# Minibinder variants against the dynamin-2 PH domain

The target is the PH domain of human dynamin-2.

Target sequence: LVIRRGWLTINNISLMKGGSKEYWFVLTAESLSWYKDEEEKEKKYMLPLDNLKIRDVEKGFMSNKHVFAIFNTEQRNVYKDLRQIELACDSQEDVDSWKASFLRAGV

Starting binder sequence: PPVADMSPEQKRRRREMLMRLIGFLMRLIDIVERIEERRGSSPEIRATLSTLMQMNDDAARAVIAVARQ

Backbone model:
Amino acid sequence: LVIRRGWLTINNISLMKGGSKEYWFVLTAESLSWYKDEEEKEKKYMLPLDNLKIRDVEKGFMSNKHVFAIFNTEQRNVYKDLRQIELACDSQEDVDSWKASFLRAGV
Amino acid sequence: PPVADMSPEQKRRRREMLMRLIGFLMRLIDIVERIEERRGSSPEIRATLSTLMQMNDDAARAVIAVARQ
């Protein structure tokens, strides 16, 4: 059962220049998955929701991005070498809306 | 043994093992994707990524199964 679908950008996917990438996210009560696009044919990862929490991210001055992060409460990497994934939205309203969706999923 | 028959300690150990496997697989996927980026795609690269991604997905599903019980 899908709680929410939508585009989000992973803001910290690479330390190299251009280190963000947009994916199609699908949130259910058990996992957060993301795909190359909305056709959902090229899955990049399925993240189990257990032991995850959300926190606000302090952005550097000059940033126009609205960002929140997902991290594992057991100090494990969430994705690749990242201890948290930073998810960027176009507005604070989108951030608040996604946070509400995660709360509905039990995060 | 089936997940339903596992003690809490056995479930915790299995989850830890699966999370370590996922971490390792994600590192391998990252490496192969970087090679693809630099040298271009090939049938061999795509097959390797497909296999690693399926293994990673299976491990994630196993974590979900342990967490449910």
């Amino acid at each position: 059962l899908v709680i929410r679908r939508g585009w989000l950008t992973i803001n910290n996917i690479s330390l190299m220049k251009g280190g963000s990438k947009e994916y199609w996210f699908v949130l259910t009560a058990e996992s957060l998955s993301w795909y190359k696009d909305e056709e959902e044919k090229e899955k990049k990862y399925m993240l189990p929701l257990d032991n995850l929490k959300i926190r606000d991210v302090e952005k550097g001055f000059m940033s126009n991005k609205h960002v929140f992060a997902i991290f594992n409460t057991e100090q494990r990497n969430v994705y690749k070498d990242l201890r948290q994934i930073e998810l960027a939205c176009d507005s604070q309203e989108d951030v608040d809306s996604w946070k509400a969706s995660f709360l509905r999923a039990g995060v | 043994p089936p997940v339903a028959d596992m003690s809490p300690e056995q479930k915790r150990r299995r989850r830890e093992m699966l999370m370590r496997l996922i971490g390792f697989l994600m590192r391998l996927i990252d490496i192969v994707e970087r090679i693809e980026e630099r040298r271009g795609s090939s049938p061999e690269i795509r097959a390797t990524l497909s296999t690693l991604m399926q293994m990673n997905d299976d491990a994630a599903r196993a974590v979900i199964a342990v967490a449910r019980q």

Every structure and binding outcome described here is a computational prediction, not a measurement.

## Helix 2 and the early turns of helix 1

Is the effect of the binder mutation p.Asp57Glu on affinity positive, negative, or null?

Prediction: Positive. On helix 2, Asp57 forms a salt bridge with target Lys43. Glutamate keeps it and also packs against target Lys43 and Met46, probably thanks to its extra methylene. This variant becomes the template, the design on which further mutations are made.

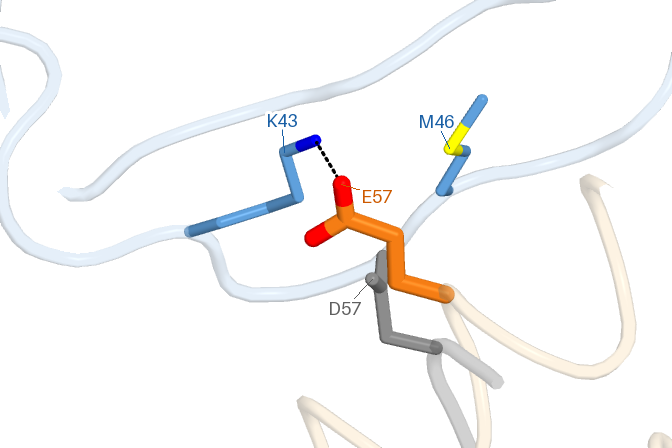
Binder p.Asp57Glu, with the old side chain in gray, the new one in orange, and target Lys43 and Met46 in blue. Each close-up shows one of several predicted models, with close polar atoms joined by dashes; the text follows the consensus of the predictions, so the two can differ.

What does p.Ile64Leu do to the strength of the complex?

Prediction: Weakens it greatly. Ile64, on helix 2, rests against target Glu30, whereas the leucine variant has no reliable docked position. Since the two residues are isomers, side-chain shape seems to matter here.

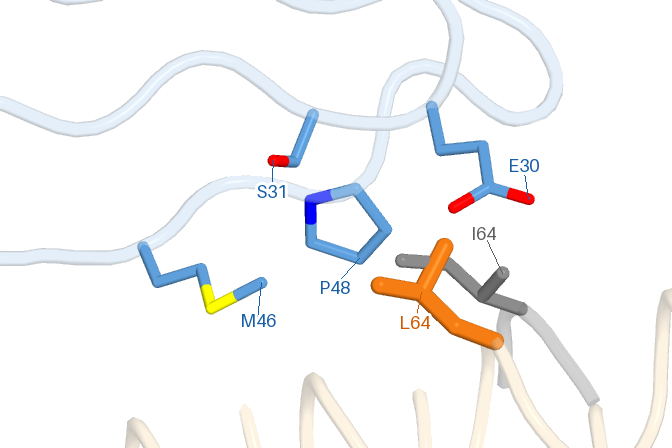
Binder p.Ile64Leu with target Glu30, Ser31, Met46 and Pro48.

Does p.Glu16Arg favour binding or disfavour it?

Prediction: Disfavours it. On helix 1, Glu16 only grazes target Arg76, and arginine only grazes target Gln75. However, binder Arg15 loses its salt bridge to target Glu74, and binder Met19 leaves target Arg76. Extra positive charge may unsettle the contacts with this loop.

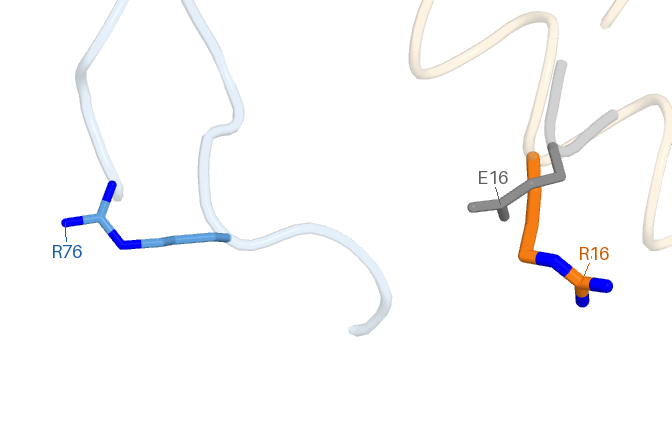
Binder p.Glu16Arg with target Arg76.

How would you describe the joint impact of p.Arg15Lys and p.Ala67Pro on binding?

Prediction: Positive, most likely. Arg15, on helix 1, pairs with target Asp50 and Glu74 and hydrogen-bonds to Asn51, but lies near the target's like-charged Arg76. Lysine retains only the Asp50 bridge, perhaps easing repulsion. In the binder's closing loop, Ala67 brushes target Asp50, while proline makes no lasting contact. Neither mutation can be credited alone, and both enter the template.

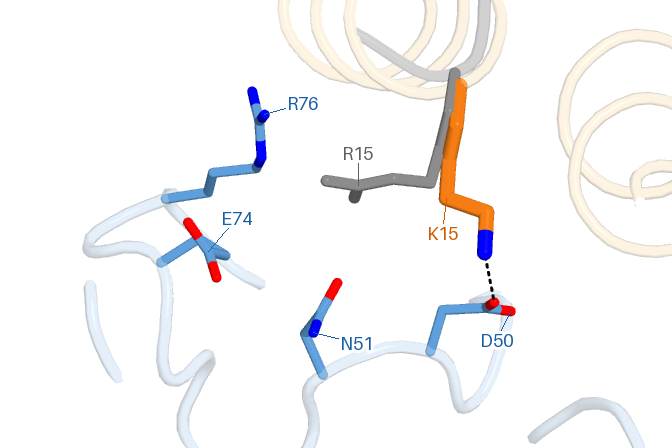
Binder p.Arg15Lys with target Asp50, Asn51, Glu74 and Arg76.

## Along target Lys43 to Asp50

Is the effect of p.Glu57Tyr on affinity positive, negative, or null?

Prediction: Strongly negative. Tyrosine lies against target Lys43 and Met46 but cannot form the salt bridge to Lys43. Binder Asn56 also loses its hydrogen bond to the target backbone. Packing alone appears unable to replace the negative charge.

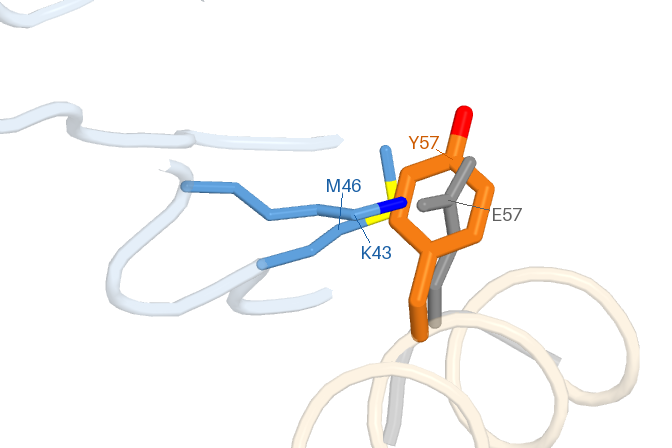
Binder p.Glu57Tyr with target Lys43 and Met46.

What does p.Val63Tyr do to the strength of the complex?

Prediction: Nothing notable. At this helix 2 position, valine and tyrosine both sit against target Pro48 and Asp50. The ring is accommodated without finding new partners, and the template keeps valine.

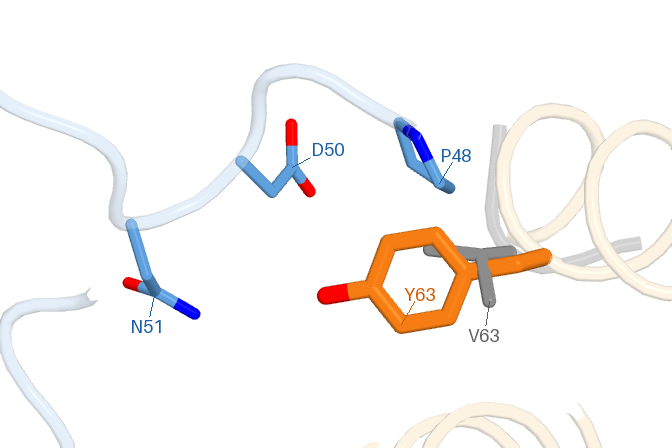
Binder p.Val63Tyr with target Pro48, Asp50 and Asn51.

## The later turns of helix 1

Does p.Arg34Glu favour binding or disfavour it?

Prediction: Favours it strongly. Neither residue touches the target consistently, so direct contacts do not explain the gain. Elsewhere, binder Arg12 gains a salt bridge to target Glu74 and a backbone hydrogen bond with target Arg76, despite their like charges, while binder Glu33 loses its bridge to target Lys80. The charge reversal may alter how helix 1 settles. Glu34 joins the template.

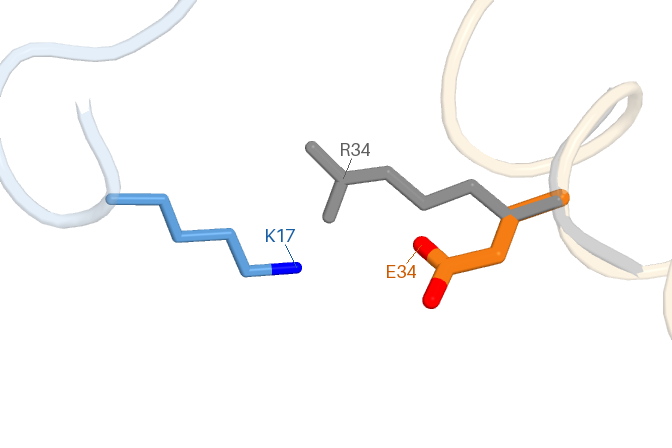
Binder p.Arg34Glu with target Lys17, the old binder laid onto the new pose.

How would you describe the joint impact of p.Met26Arg and p.Ile29Leu on binding?

Prediction: Very negative, most likely. Met26 nestles against target Tyr45, Tyr79 and Lys80, and Ile29 against target Lys44 and Tyr45. The variant cannot be placed with confidence. Positive charge beside target Lys80 is a plausible cause, but the two mutations are not separated.

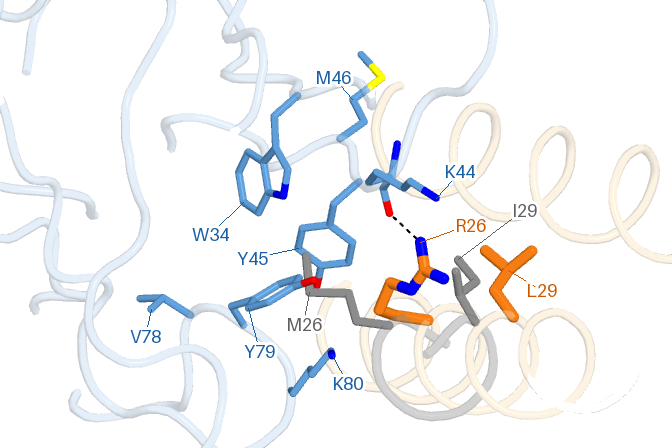
Binder p.Met26Arg and p.Ile29Leu with target residues including Lys44, Tyr45, Tyr79 and Lys80.

## Polar positions on both helices

Is the effect of p.Asn56Arg on affinity positive, negative, or null?

Prediction: Negative. Asn56, on helix 2, hydrogen-bonds to the backbone of target Met46. Arginine bonds to the backbone of target Lys44 instead and leans on Tyr45 beside it. The binder shifts and its Arg12 contacts disappear, suggesting that the short amide better fits the distance to this strand.

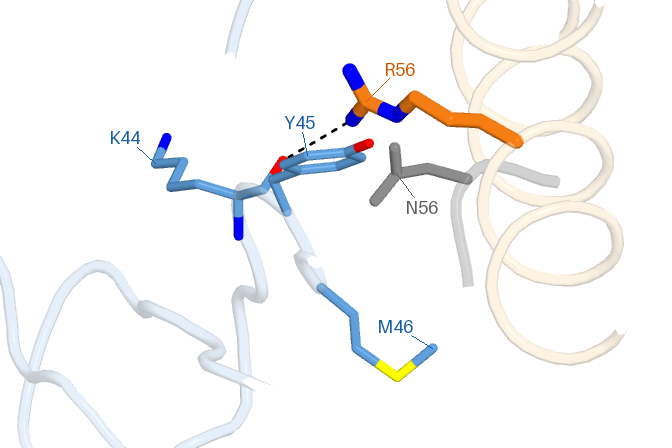
Binder p.Asn56Arg with target Lys44, Tyr45 and Met46.

What does p.Arg46Asn do to the strength of the complex?

Prediction: Weakens it sharply. Binder Arg46, on helix 2, forms a salt bridge with target Glu42. Asparagine makes no stable contact, presumably because it is short and neutral. Binder Arg12 also releases the target.

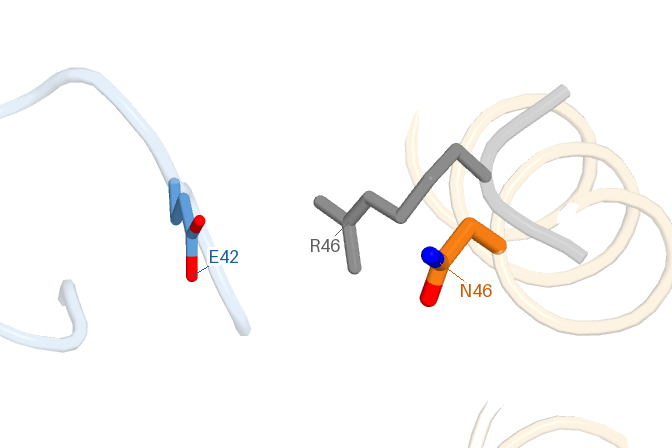
Binder p.Arg46Asn with target Glu42.

Does combining p.Glu16Arg with p.Asn56Leu favour binding or disfavour it?

Prediction: Disfavours it heavily. No dependable binding arrangement emerges. Glu16 only skims target Arg76, while Asn56 makes a hydrogen bond to the target Met46 backbone that leucine's side chain cannot. That loss may contribute, though p.Glu16Arg alone is also unfavourable on an earlier template.

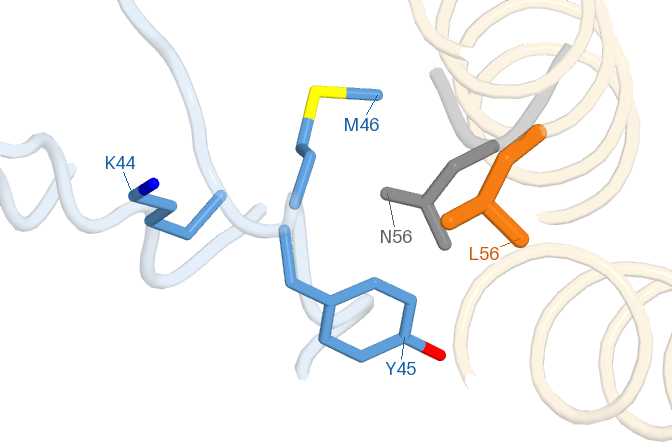
Binder p.Asn56Leu with target Lys44, Tyr45 and Met46.

How would you describe the joint impact of p.Asn56Phe and p.Val63Asn on binding?

Prediction: Severely negative, most likely. The binder's placement becomes uncertain. Phenylalanine lacks the amide that bonds to the target Met46 backbone, and asparagine puts a polar group where valine meets target Pro48 and Asp50. Either or both could be responsible.

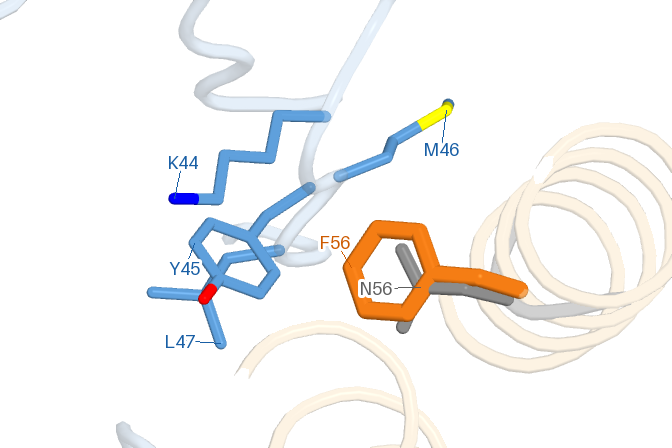
Binder p.Asn56Phe with target Lys44 through Leu47, the variant laid onto the template's pose.

Is the effect of p.Glu33Asp on affinity positive, negative, or null?

Prediction: Negative. Glu33, on helix 1, both packs against target Lys44 and pairs with its charge. Aspartate keeps the salt bridge and avoids the like-charged target Glu42, but the packing goes, as do the contacts of binder Arg12. The longer acid seems the better fit.

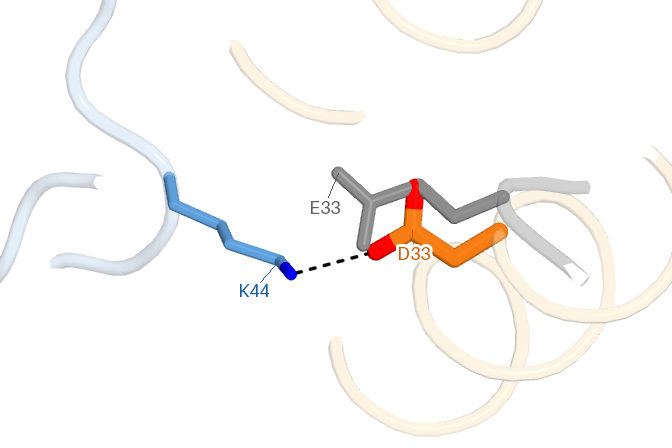
Binder p.Glu33Asp with target Lys44.

What does p.Glu57Asn do to the strength of the complex?

Prediction: Weakens it greatly. Asparagine scarcely reaches target Lys43 and Met46, giving up both glutamate's packing and its salt bridge. Together with the aspartate and tyrosine results, this suggests that position 57 needs both charge and length.

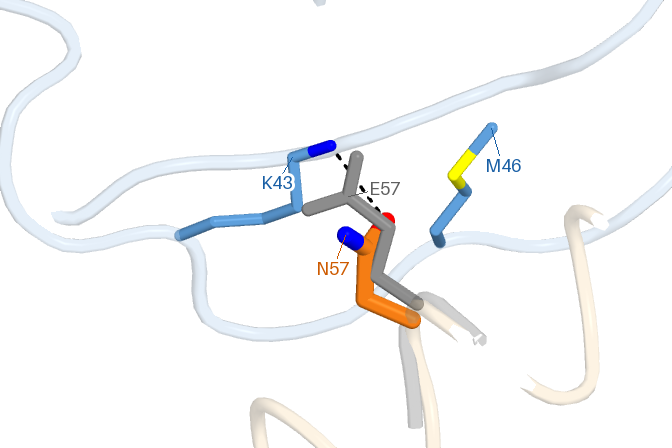
Binder p.Glu57Asn with target Lys43 and Met46.

## Packing positions and their surroundings

Does p.Met53Phe favour binding or disfavour it?

Prediction: Disfavours it strongly. Met53, on helix 2, lies against target Glu42 and Lys44, but with phenylalanine no convincing complex is modelled. A rigid ring may not fit where a flexible chain does.

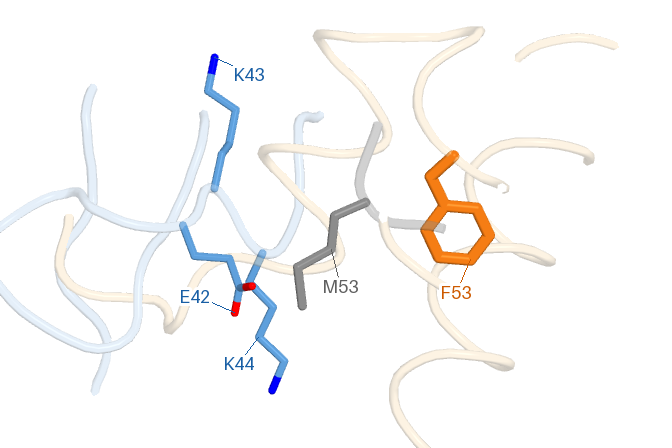
Binder p.Met53Phe with target Glu42, Lys43 and Lys44, the variant laid onto the template's pose.

How would you describe the impact of p.Ala60Gly on binding?

Prediction: Very negative, most likely. The methyl group of Ala60 tucks against target Met46 and Pro48, which glycine hardly contacts. Glycine probably leaves a gap and may also loosen helix 2.

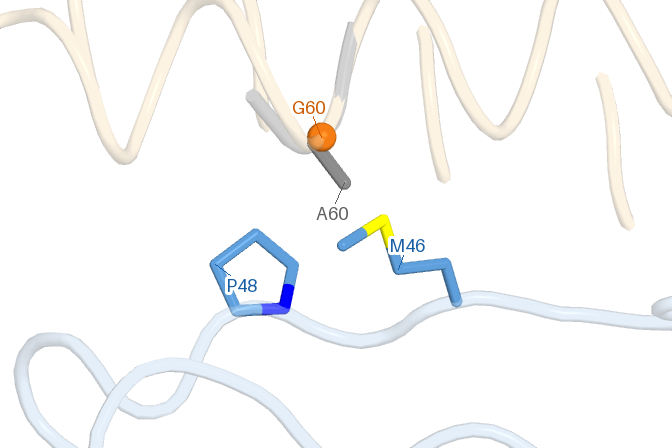
Binder p.Ala60Gly with target Met46 and Pro48.

Is the effect of p.Val63Leu on affinity positive, negative, or null?

Prediction: Strongly negative. Valine contacts target Pro48 and Asp50, while the leucine variant does not dock reliably. Size alone is an unlikely cause, because tyrosine is tolerated on an earlier template. The contacts leave the difference unexplained.

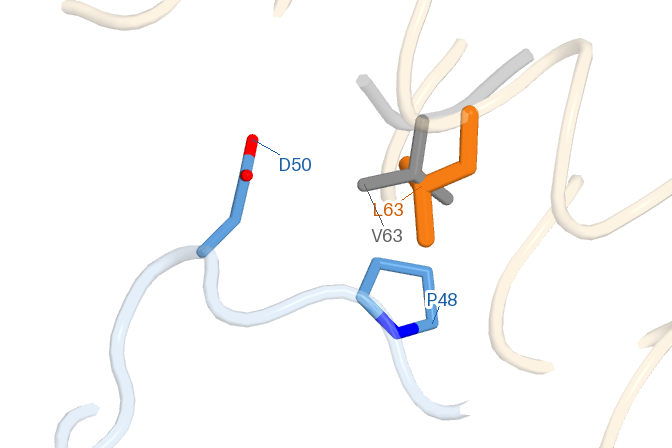
Binder p.Val63Leu with target Pro48 and Asp50.

What does p.Glu34Leu do to the strength of the complex?

Prediction: Weakens it sharply. Like glutamate, leucine has no regular partner on the target, yet binder Arg12 loses its hold on target Glu74 and Arg76. The benefit of Glu34 therefore seems to involve its negative charge, beyond the removal of arginine.

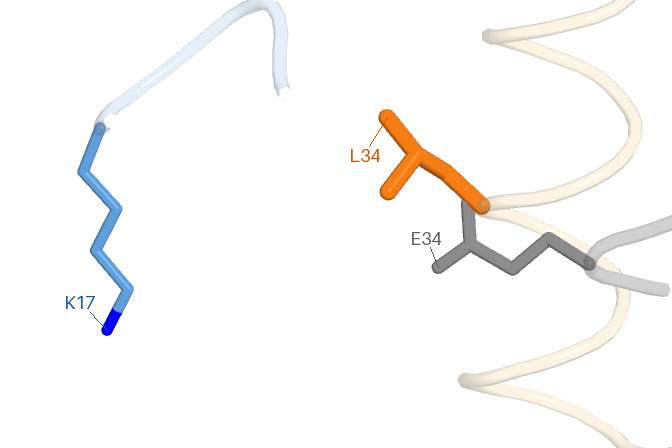
Binder p.Glu34Leu with target Lys17.

Does p.Met26Trp favour binding or disfavour it?

Prediction: Disfavours it heavily. Tryptophan meets target Tyr45, Tyr79 and Lys80 as methionine does, but the binder moves. Its Arg12 contacts vanish, and its Arg20 and Asp30 approach like charges on target Arg76 and Asp81, respectively. The bulky ring may push helix 1 out of place.

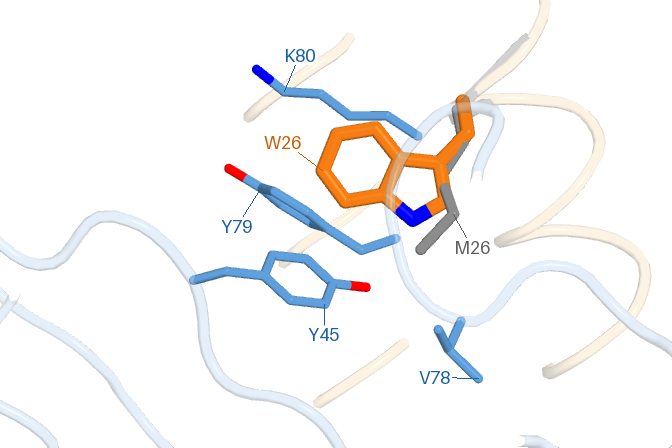
Binder p.Met26Trp with target Tyr45, Val78, Tyr79 and Lys80, the old binder laid onto the new pose.

## The whole interface

Which design ranks highest?

The template carrying p.Arg15Lys, p.Arg34Glu, p.Asp57Glu and p.Ala67Pro. It is predicted to bind far better than the starting design, with a confidently modelled interface.

Final binder sequence: PPVADMSPEQKRRRKEMLMRLIGFLMRLIDIVEEIEERRGSSPEIRATLSTLMQMNEDAARAVIAVPRQ

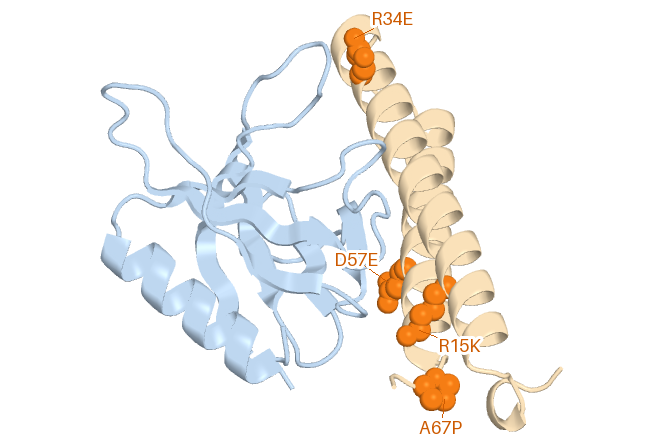
The final complex, with the target pale blue, the binder pale orange, and side chains that differ from the start as orange spheres.

What does this target want from a binder?

The predictions favour closely fitted nonpolar side chains along the target's Lys44 to Pro48 strand: flexible methionines at binder positions 26 and 53, alanine at 60, isoleucine at 64, and valine at 63, where tyrosine is also tolerated. Binder Ile29 shares this surface, and binder Asn56 supplies a short amide for the strand's backbone.

Around that centre, they favour complementary charges with enough reach. Binder Glu57 pairs with target Lys43, binder Glu33 with target Lys44, and binder Arg46 with target Glu42. Binder Lys15 pairs with target Asp50, though its predicted benefit is seen only together with Pro67. Glutamate is favoured at binder position 34, apparently indirectly, and binder Arg12's contacts with target Glu74 and Arg76 accompany the best result.

The predictions argue against neutral replacements at binder positions 34, 46 and 57, arginine at 16 or 56, large rings at 26 or 53, and shorter side chains at 33 or 60. Even a seemingly mild change to leucine at 63 or 64 is expected to weaken binding greatly.